The target is a triacylglycerol lipase, a fat-hydrolysing enzyme, from Companilactobacillus versmoldensis. Its site combines hydrophobic strand residues, a helix and neighbouring loops, and the 80-residue minibinder meets it mainly through helices 3 and 4.

Target sequence: MVLFLGIISLFSFNHQTEAANDYPVVFVHGLNGYGENEIPEFPYWGGRSNNVIKELNDTYGKKVAYESVVSPYGSDWDRMCELYAYLKGGTVDYGLAHSQQYGHERYGRTYPGIYKQLSETDKVHLIGHSMGGQTIRDFDSMLRNGSQTEIAASQNAGETVSPLFAGNHHWIASVT

Starting binder: MIEELIERLEGSDSPGVRALARKARRLVEETTDPTVKSVWERFYELYSEPIYDGSYMEFYARQLVTEMELLKAAYRILNS

Modelled complex:
Amino acid sequence: MVLFLGIISLFSFNHQTEAANDYPVVFVHGLNGYGENEIPEFPYWGGRSNNVIKELNDTYGKKVAYESVVSPYGSDWDRMCELYAYLKGGTVDYGLAHSQQYGHERYGRTYPGIYKQLSETDKVHLIGHSMGGQTIRDFDSMLRNGSQTEIAASQNAGETVSPLFAGNHHWIASVT
Amino acid sequence: MIEELIERLEGSDSPGVRALARKARRLVEETTDPTVKSVWERFYELYSEPIYDGSYMEFYARQLVTEMELLKAAYRILNS
């Protein structure tokens, strides 16, 4: 049984290598001190004058690029949780244990999800800028490694832990 | 022509804008992919007016350099 699980994991890893260039990129921006409308004619990323996403999607004839916006405020933990919900959709879950430890609201905003299919088979490449670089590394690491503290807290409360904290998720093809 | 825009930034009285110009110059010198360079010329059309105007020049210079870097990085990934 264990050897078959190891073989399956190797096969899944080889499967990722085989299809790595089929995944879209998601730009994750960090704080730069400007809000979307601080310069009214120039939205931060892909607004009326910013065309990186448009140019990529035009070049490939399909949607290959997405933009994620994470809060300029809060902790690296909070931004990581927000990124999960922004991509996958749903209400931000900051973690049962984390929210209790820091006296923090557990649930945040609800997002429609820009890439709901995010999974082992439908991965993304993450490209970070500024503080976004730290956020995407934390996000990838949490998906892969999970949080034992959050897992235990959820088990004790009789609830299923968020997939973000569950670990063993290899949903990120690359982090730049 | 994106190099004309870079020259405008290099001539700025602002040390911050000149630093951004040097970064853009390196990007142009180090990048050989003709598709990336072609898309960067479309950025010229988007950024030329606000940069030549001079209002908020450092903001627009930073955005230009950022977008040049992000396009190059994304294009390399998508073609790998």
């Amino acid at each position: 049984m264990v050897l078959f699980l190891g073989i399956i994991s190797l096969f899944s890893f080889n499967h990722q290598t085989e299809a790595a260039n089929d995944y879209p990129v998601v730009f994750v921006h960090g704080l730069n001190g400007y809000g979307e409308n601080e310069i009214p004619e120039f939205p931060y990323w892909g607004g009326r004058s910013n065309n990186v996403i448009k140019e990529l999607n035009d070049t490939y004839g399909k949607k290959v690029a997405y933009e994620s916006v994470v809060s300029p405020y809060g902790s690296d933990w909070d931004r990581m949780c927000e990124l999960y919900a922004y991509l996958k959709g749903g209400t931000v879950d900051y973690g049962l244990a984390h929210s209790q430890q820091y006296g923090h609201e557990r649930y945040g905003r609800t997002y429609p999800g820009i890439y709901k299919q995010l999974s082992e088979t439908d991965k993304v490449h993450l490209i970070g800028h500024s503080m976004g670089g730290q956020t995407i590394r934390d996000f990838d690491s949490m998906l892969r490694n999970g949080s034992q503290t959050e897992i235990a807290a959820s088990q004790n409360a009789g609830e299923t832990v968020s997939p973000l904290f569950a670990g063993n998720h290899h949903w990120i093809a690359s982090v730049t | 022509m994106i190099e004309e825009l870079i020259e405008r930034l290099e001539g700025s009285d602002s040390p911050g804008v000149r630093a951004l110009a040097r970064k853009a110059r390196r990007l142009v010198e180090e990048t050989t992919d003709p598709t990336v360079k072609s898309v960067w010329e479309r950025f010229y059309e988007l950024y030329s007016e606000p940069i030549y105007d001079g209002s908020y020049m450092e903001f627009y210079a930073r955005q230009l350099v950022t977008e040049m870097e992000l396009l190059k990085a994304a294009y390399r990934i998508l073609n790998s």

All structures and binding outcomes here come from computation, and none has been measured. Each candidate changes the parent, the best binder so far.

Binder Val39 rests against target Glu55, while binder Ala73 grazes target Ile127. What does V39A/A73E do?

Prediction: Affinity is expected to rise, and this becomes the parent. Ala39 nearly lets go of Glu55, but Glu73 reaches target Thr176, and binder Tyr75 gains a hydrogen bond to Glu55. The longer reach at 73 may help, though neither change is tested alone.

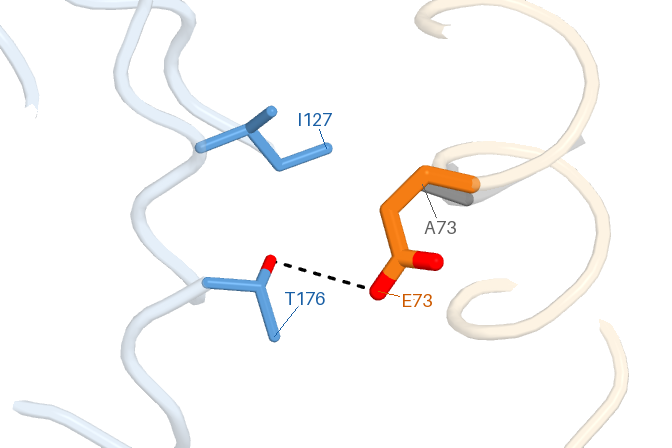
A73E with target Ile127 and Thr176, showing the old side chain in gray, the new in orange and target residues in blue. In every panel, a dashed line is a polar contact in that particular model; only those that persist from model to model count as bonds in the text.

Binder Glu67 lies against target Val52. How does the shorter acid of E67D fare?

Prediction: Affinity is expected to hold steady, and the parent stays. Asp67 keeps Val52 and forms a salt bridge with target Arg48. Binder Phe59 loses target Tyr34, perhaps offsetting that gain.

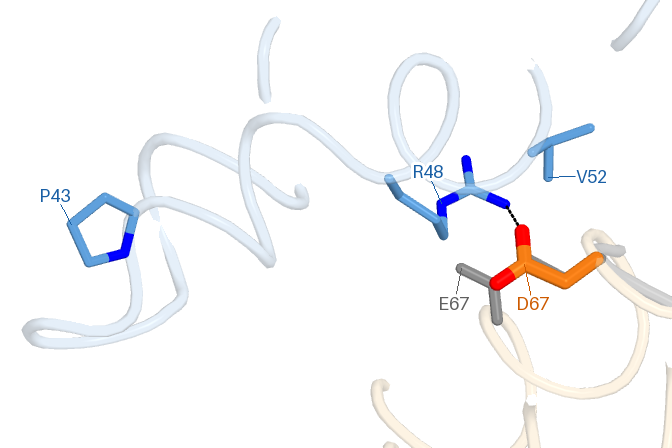
E67D with target Pro43, Arg48 and Val52.

Binder Glu49 has no lasting partner, whereas binder Leu71 contacts target Val52, Glu55 and Leu56. What follows from E49R/L71I?

Prediction: Predicted affinity falls, so both changes are dropped. Arg49 also finds no partner, and Ile71 retains only Val52. Branching near the backbone may cover this helix poorly, although the charge reversal could also matter.

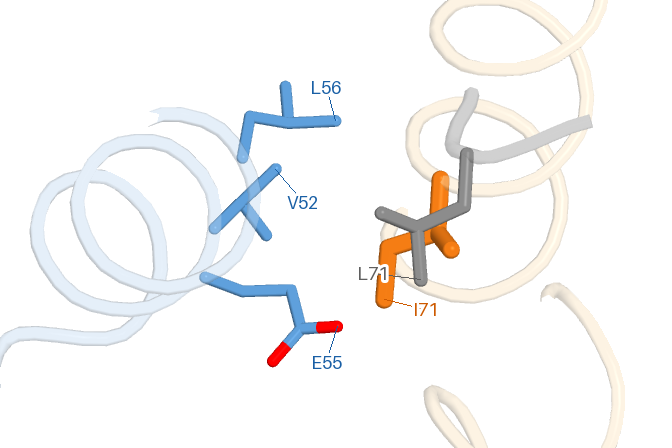
L71I with target Val52, Glu55 and Leu56.

Binder Ile77 sits on target Val25, His125 and Ile127. What happens with I77V?

Prediction: Modelled affinity is about the same, leaving the parent in place. Of those partners, Val77 keeps only His125, but its backbone hydrogen-bonds to target Asn21, possibly compensating for the lost packing.

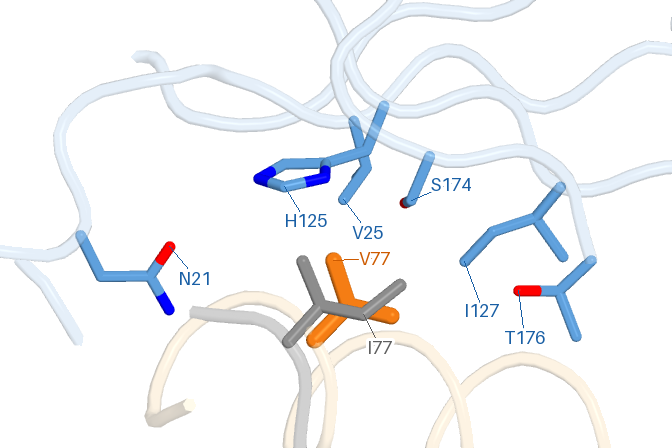
I77V with target Asn21, Val25, His125 and Ile127 among the residues drawn.

Binder Leu71 spans target Val52, Glu55 and Leu56. How does an aromatic ring, L71F, compare?

Prediction: This candidate is expected to be a stronger binder and becomes the parent. Phe71 has the same partners, so its broader face probably covers them more fully. Binder Ala39, Arg42 and Leu46 also gain contacts with that target helix.

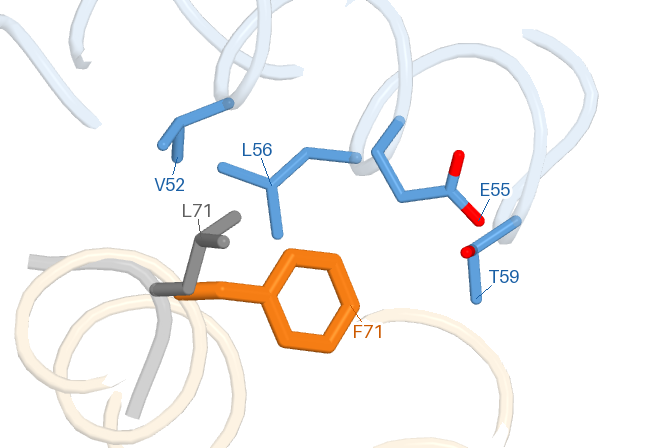
L71F with target Val52, Glu55, Leu56 and Thr59.

Binder Phe43 leans on target Asn51, Val52 and Glu55. What does the added hydroxyl of F43Y do?

Prediction: It is expected to reduce affinity and is discarded. Tyr43 keeps the same partners, while binder Ala39 loses Glu55. The contacts explain little, but burying a hydroxyl without a hydrogen bond could be costly.

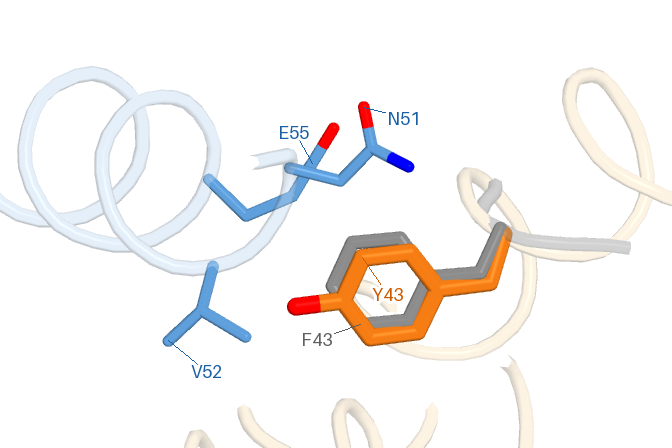
F43Y with target Asn51, Val52 and Glu55.

Binder Pro50 makes no stable contact, and binder Asn79 hydrogen-bonds to target Tyr60. What about P50K/N79S?

Prediction: The pair is expected to enhance affinity and is carried forward. Lys50 forms a salt bridge with target Glu41, and Ser79 preserves the hydrogen bond. Binder Tyr47 and Tyr56 gain contacts along the same target loop. The charge pair is a plausible cause, though the changes are not separated.

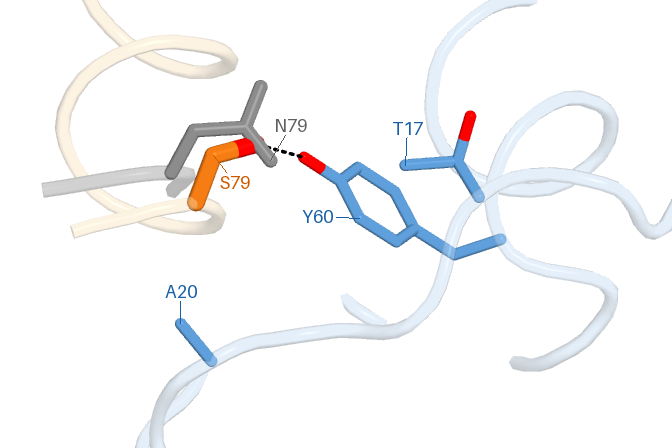
N79S with target Thr17, Ala20 and Tyr60.

Binder Phe43 contacts target Asn51, Val52 and Glu55, and binder Leu70 contacts target Phe27 and Val52. How does F43Y/L70V fare?

Prediction: Predicted affinity falls sharply, and the parent is retained. Tyr43 only brushes its partners, Val70 keeps its own, and binder Lys50 loses its salt bridge. F43Y was already unfavorable alone; the shorter valine may compound that by filling less space.

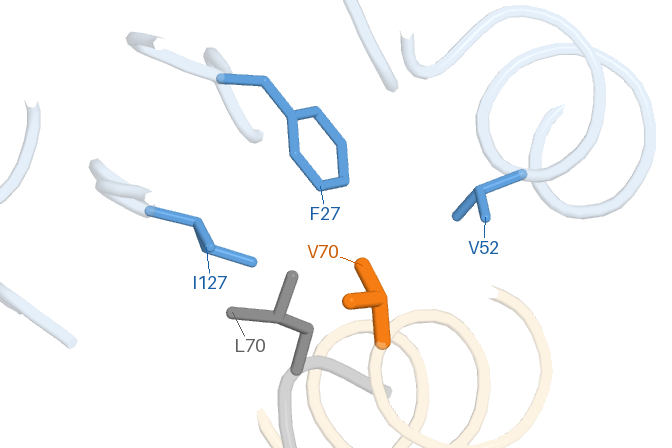
L70V with target Phe27, Val52 and Ile127.

Binder Leu46 touches target Asn51, while binder Leu70 lies on target Phe27 and Val52. What results from L46A/L70M?

Prediction: Little change in affinity is expected, so the parent stands. Ala46 hardly reaches Asn51, while Met70 keeps both partners and adds target Ser49. Flexible methionine seems an adequate substitute, though the two effects might cancel.

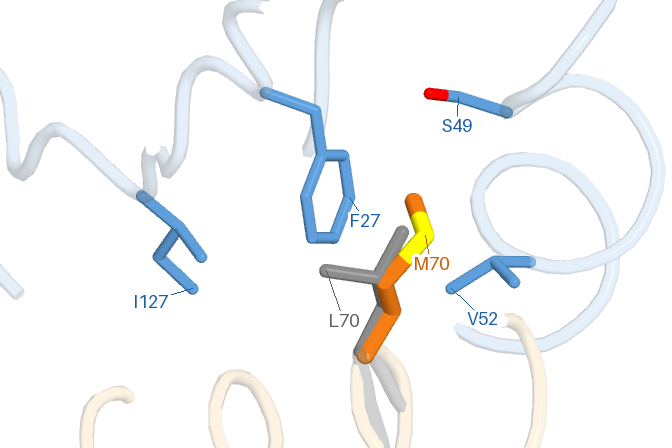
L70M with target Phe27, Ser49, Val52 and Ile127.

Binder Tyr56, in a loop, meets target Glu38 and Ile39, and binder Glu73 meets target Thr176. What does Y56R/E73D do?

Prediction: Computed affinity stays level, and neither change is kept. Arg56 holds Ile39 but forms no salt bridge with Glu38. Asp73 merely skims target Ile127 and Thr176. The lost contacts appear to matter little.

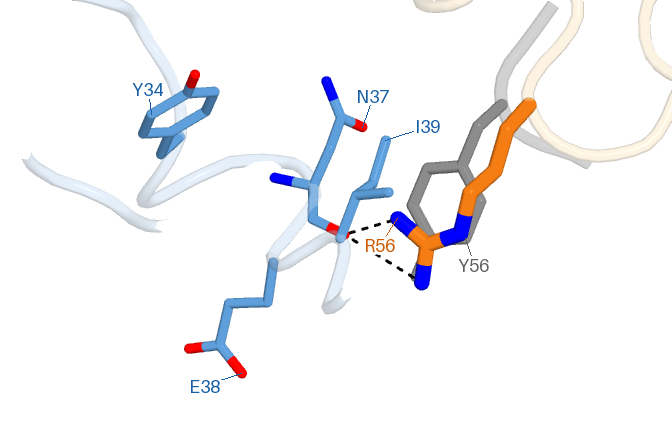
Y56R with target Tyr34, Asn37, Glu38 and Ile39.

Binder Arg42 lies against target Glu55 and forms a salt bridge with it. How does R42Y compare?

Prediction: It is expected to be a weaker binder and is set aside. Tyr42 scarcely touches target Lys54 and Glu55, and binder Lys50 and Tyr60 lose their bonds to target Glu41. A neutral ring probably cannot replace the charge pairing.

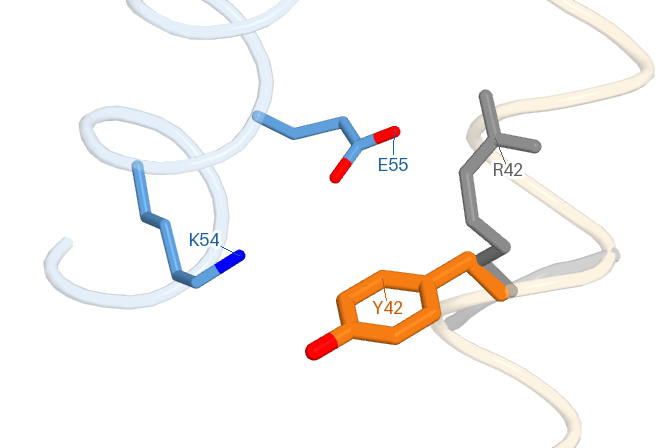
R42Y with target Lys54 and Glu55.

Binder Gln63 touches target Phe42 and hydrogen-bonds to both the backbone and side chain of target Arg48. Binder Tyr75 rests on target Tyr60. What follows from Q63W/Y75F?

Prediction: Predicted affinity falls, and the parent remains. Trp63 still touches Arg48 but loses the hydrogen bonds and Phe42. Phe75 keeps Tyr60 and adds target Thr59. Losing glutamine's amide seems the likelier cause, though it is not isolated.

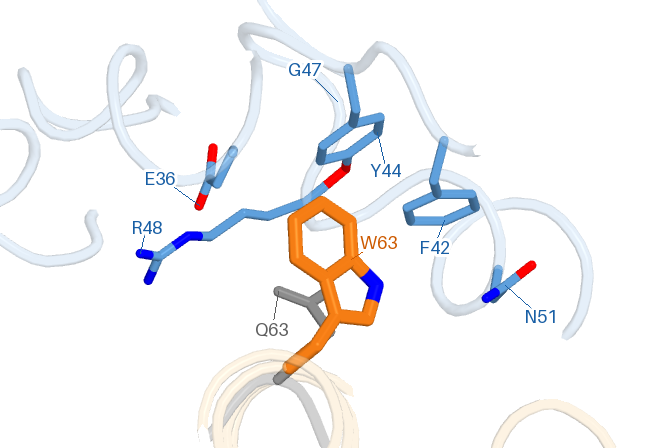
Q63W with target Phe42, Arg48 and Asn51 among the residues drawn.

Binder Phe71 covers target Val52, Glu55 and Leu56. Binder Leu78 nestles against target Val25, Tyr60 and Val64, with a backbone hydrogen bond to target Ala20. What about F71V/L78Y?

Prediction: The pair is expected to reduce affinity greatly and is dropped. Val71 loses Leu56. Tyr78 keeps its packing partners and adds target Asn21, but trades the Ala20 bond for one to target Tyr23's backbone. Binder Lys50 loses its salt bridge. Poor coverage at 71 would fit the earlier variants, although tyrosine may also crowd its site.

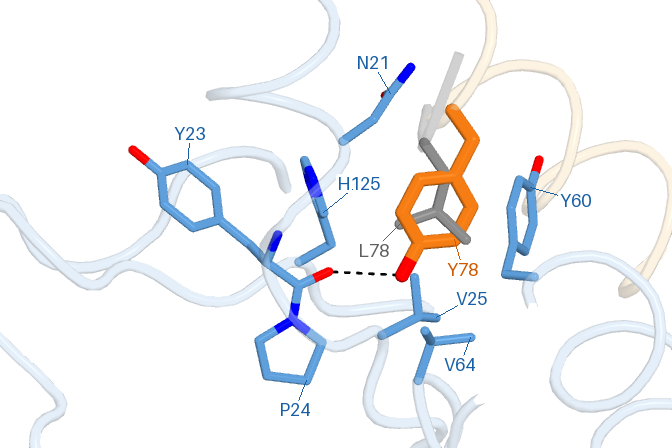
L78Y with target Asn21, Tyr23, Val25, Tyr60 and Val64 among the residues drawn.

Binder Phe59 contacts target Tyr34, Ile39 and Phe42, and binder Glu73 contacts target Thr176. What happens with F59L/E73M?

Prediction: Affinity is expected to be similar, so the parent is kept. Leu59 retains only Ile39, while Met73 shifts to target Ile127. New hydrophobic contact may balance the lost ring, or both positions may simply be tolerant.

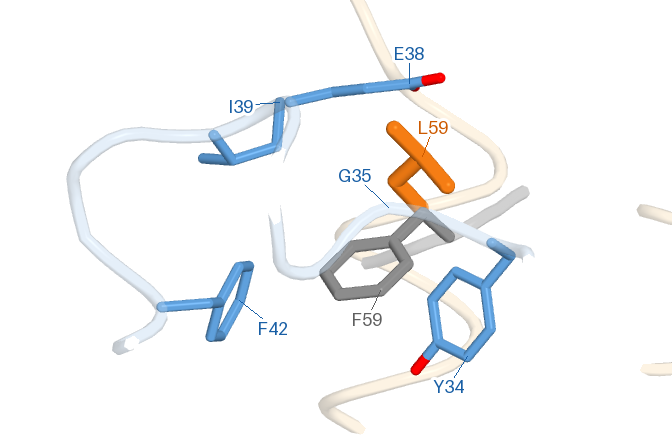
F59L with target Tyr34, Gly35, Glu38, Ile39 and Phe42.

Binder Phe71 lies on target Val52, Glu55 and Leu56, and binder Ala74 on target Val25, Phe27 and Leu56. How does F71W/A74L fare?

Prediction: This is expected to be a much weaker binder and is not adopted. No reliable bound arrangement emerges, so new contacts cannot be assigned. Enlarging two residues a helical turn apart may overfill the space around Leu56, but either could be responsible.

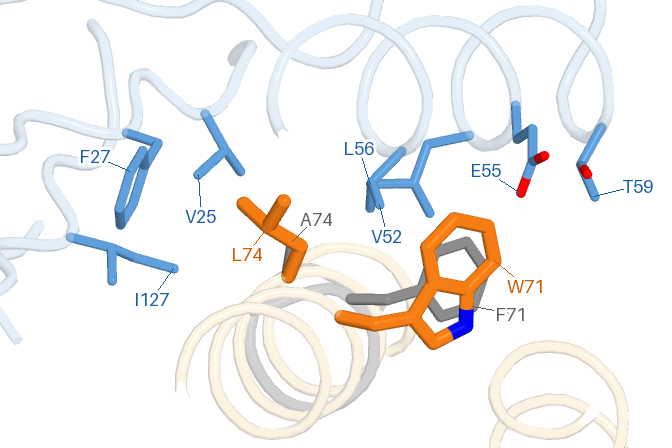
F71W/A74L with target Val25, Phe27, Val52 and Leu56 among the residues drawn.

Binder Tyr56 touches target Glu38 and Ile39, and binder Tyr75 touches target Tyr60. What does Y56W/Y75L do?

Prediction: Predicted affinity is essentially unchanged, and the parent stays. Trp56 keeps Ile39 and exchanges Glu38 for target Pro40, while Leu75 still reaches Tyr60. Both sites seem to accept other large hydrophobic side chains.

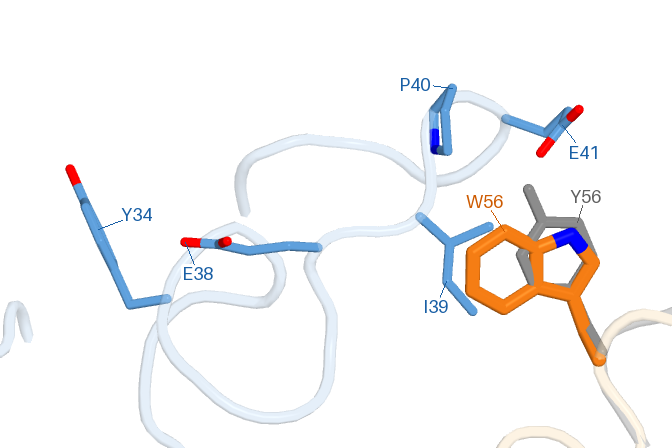
Y56W with target Tyr34, Glu38, Ile39, Pro40 and Glu41.

The best design overall carries V39A/P50K/L71F/A73E/N79S. It is expected to be a much stronger binder than the start, and its interface is modelled with confidence.

Final binder: MIEELIERLEGSDSPGVRALARKARRLVEETTDPTVKSAWERFYELYSEKIYDGSYMEFYARQLVTEMELFKEAYRILSS

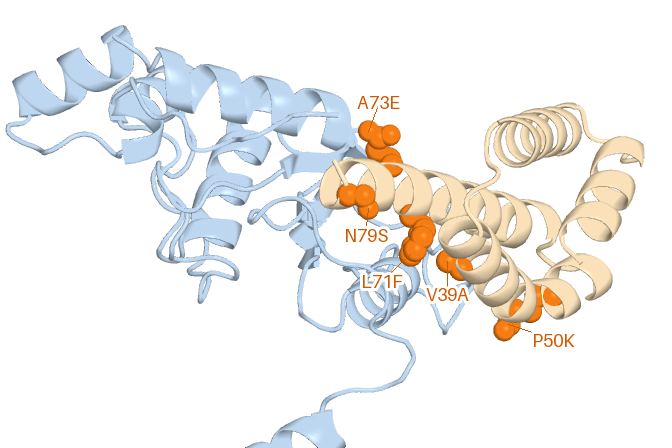
The final complex, with the target pale blue, the binder pale orange and side chains that differ from the start as orange spheres.

The predictions favor a closely fitted hydrophobic face on helix 4: phenylalanine at binder position 71 over target Val52 and Leu56, leucine or methionine at 70 against target Phe27, a small residue at 74, and leucine at 78 beside target Val25 and Val64. On helix 3, they prefer phenylalanine to tyrosine at 43. Around this core they favor binder Arg42 paired with target Glu55, binder Lys50 with target Glu41, and binder Gln63 hydrogen-bonded to target Arg48.

Binder positions 46, 56, 59, 67, 73, 75 and 77 appear more forgiving of the substitutions tried. The predictions argue against tyrosine at 42 or 43. With less certainty, because these changes came in pairs, they also disfavor isoleucine or valine at 71, valine at 70, tryptophan at 63, tyrosine at 78, and enlarging 71 and 74 together.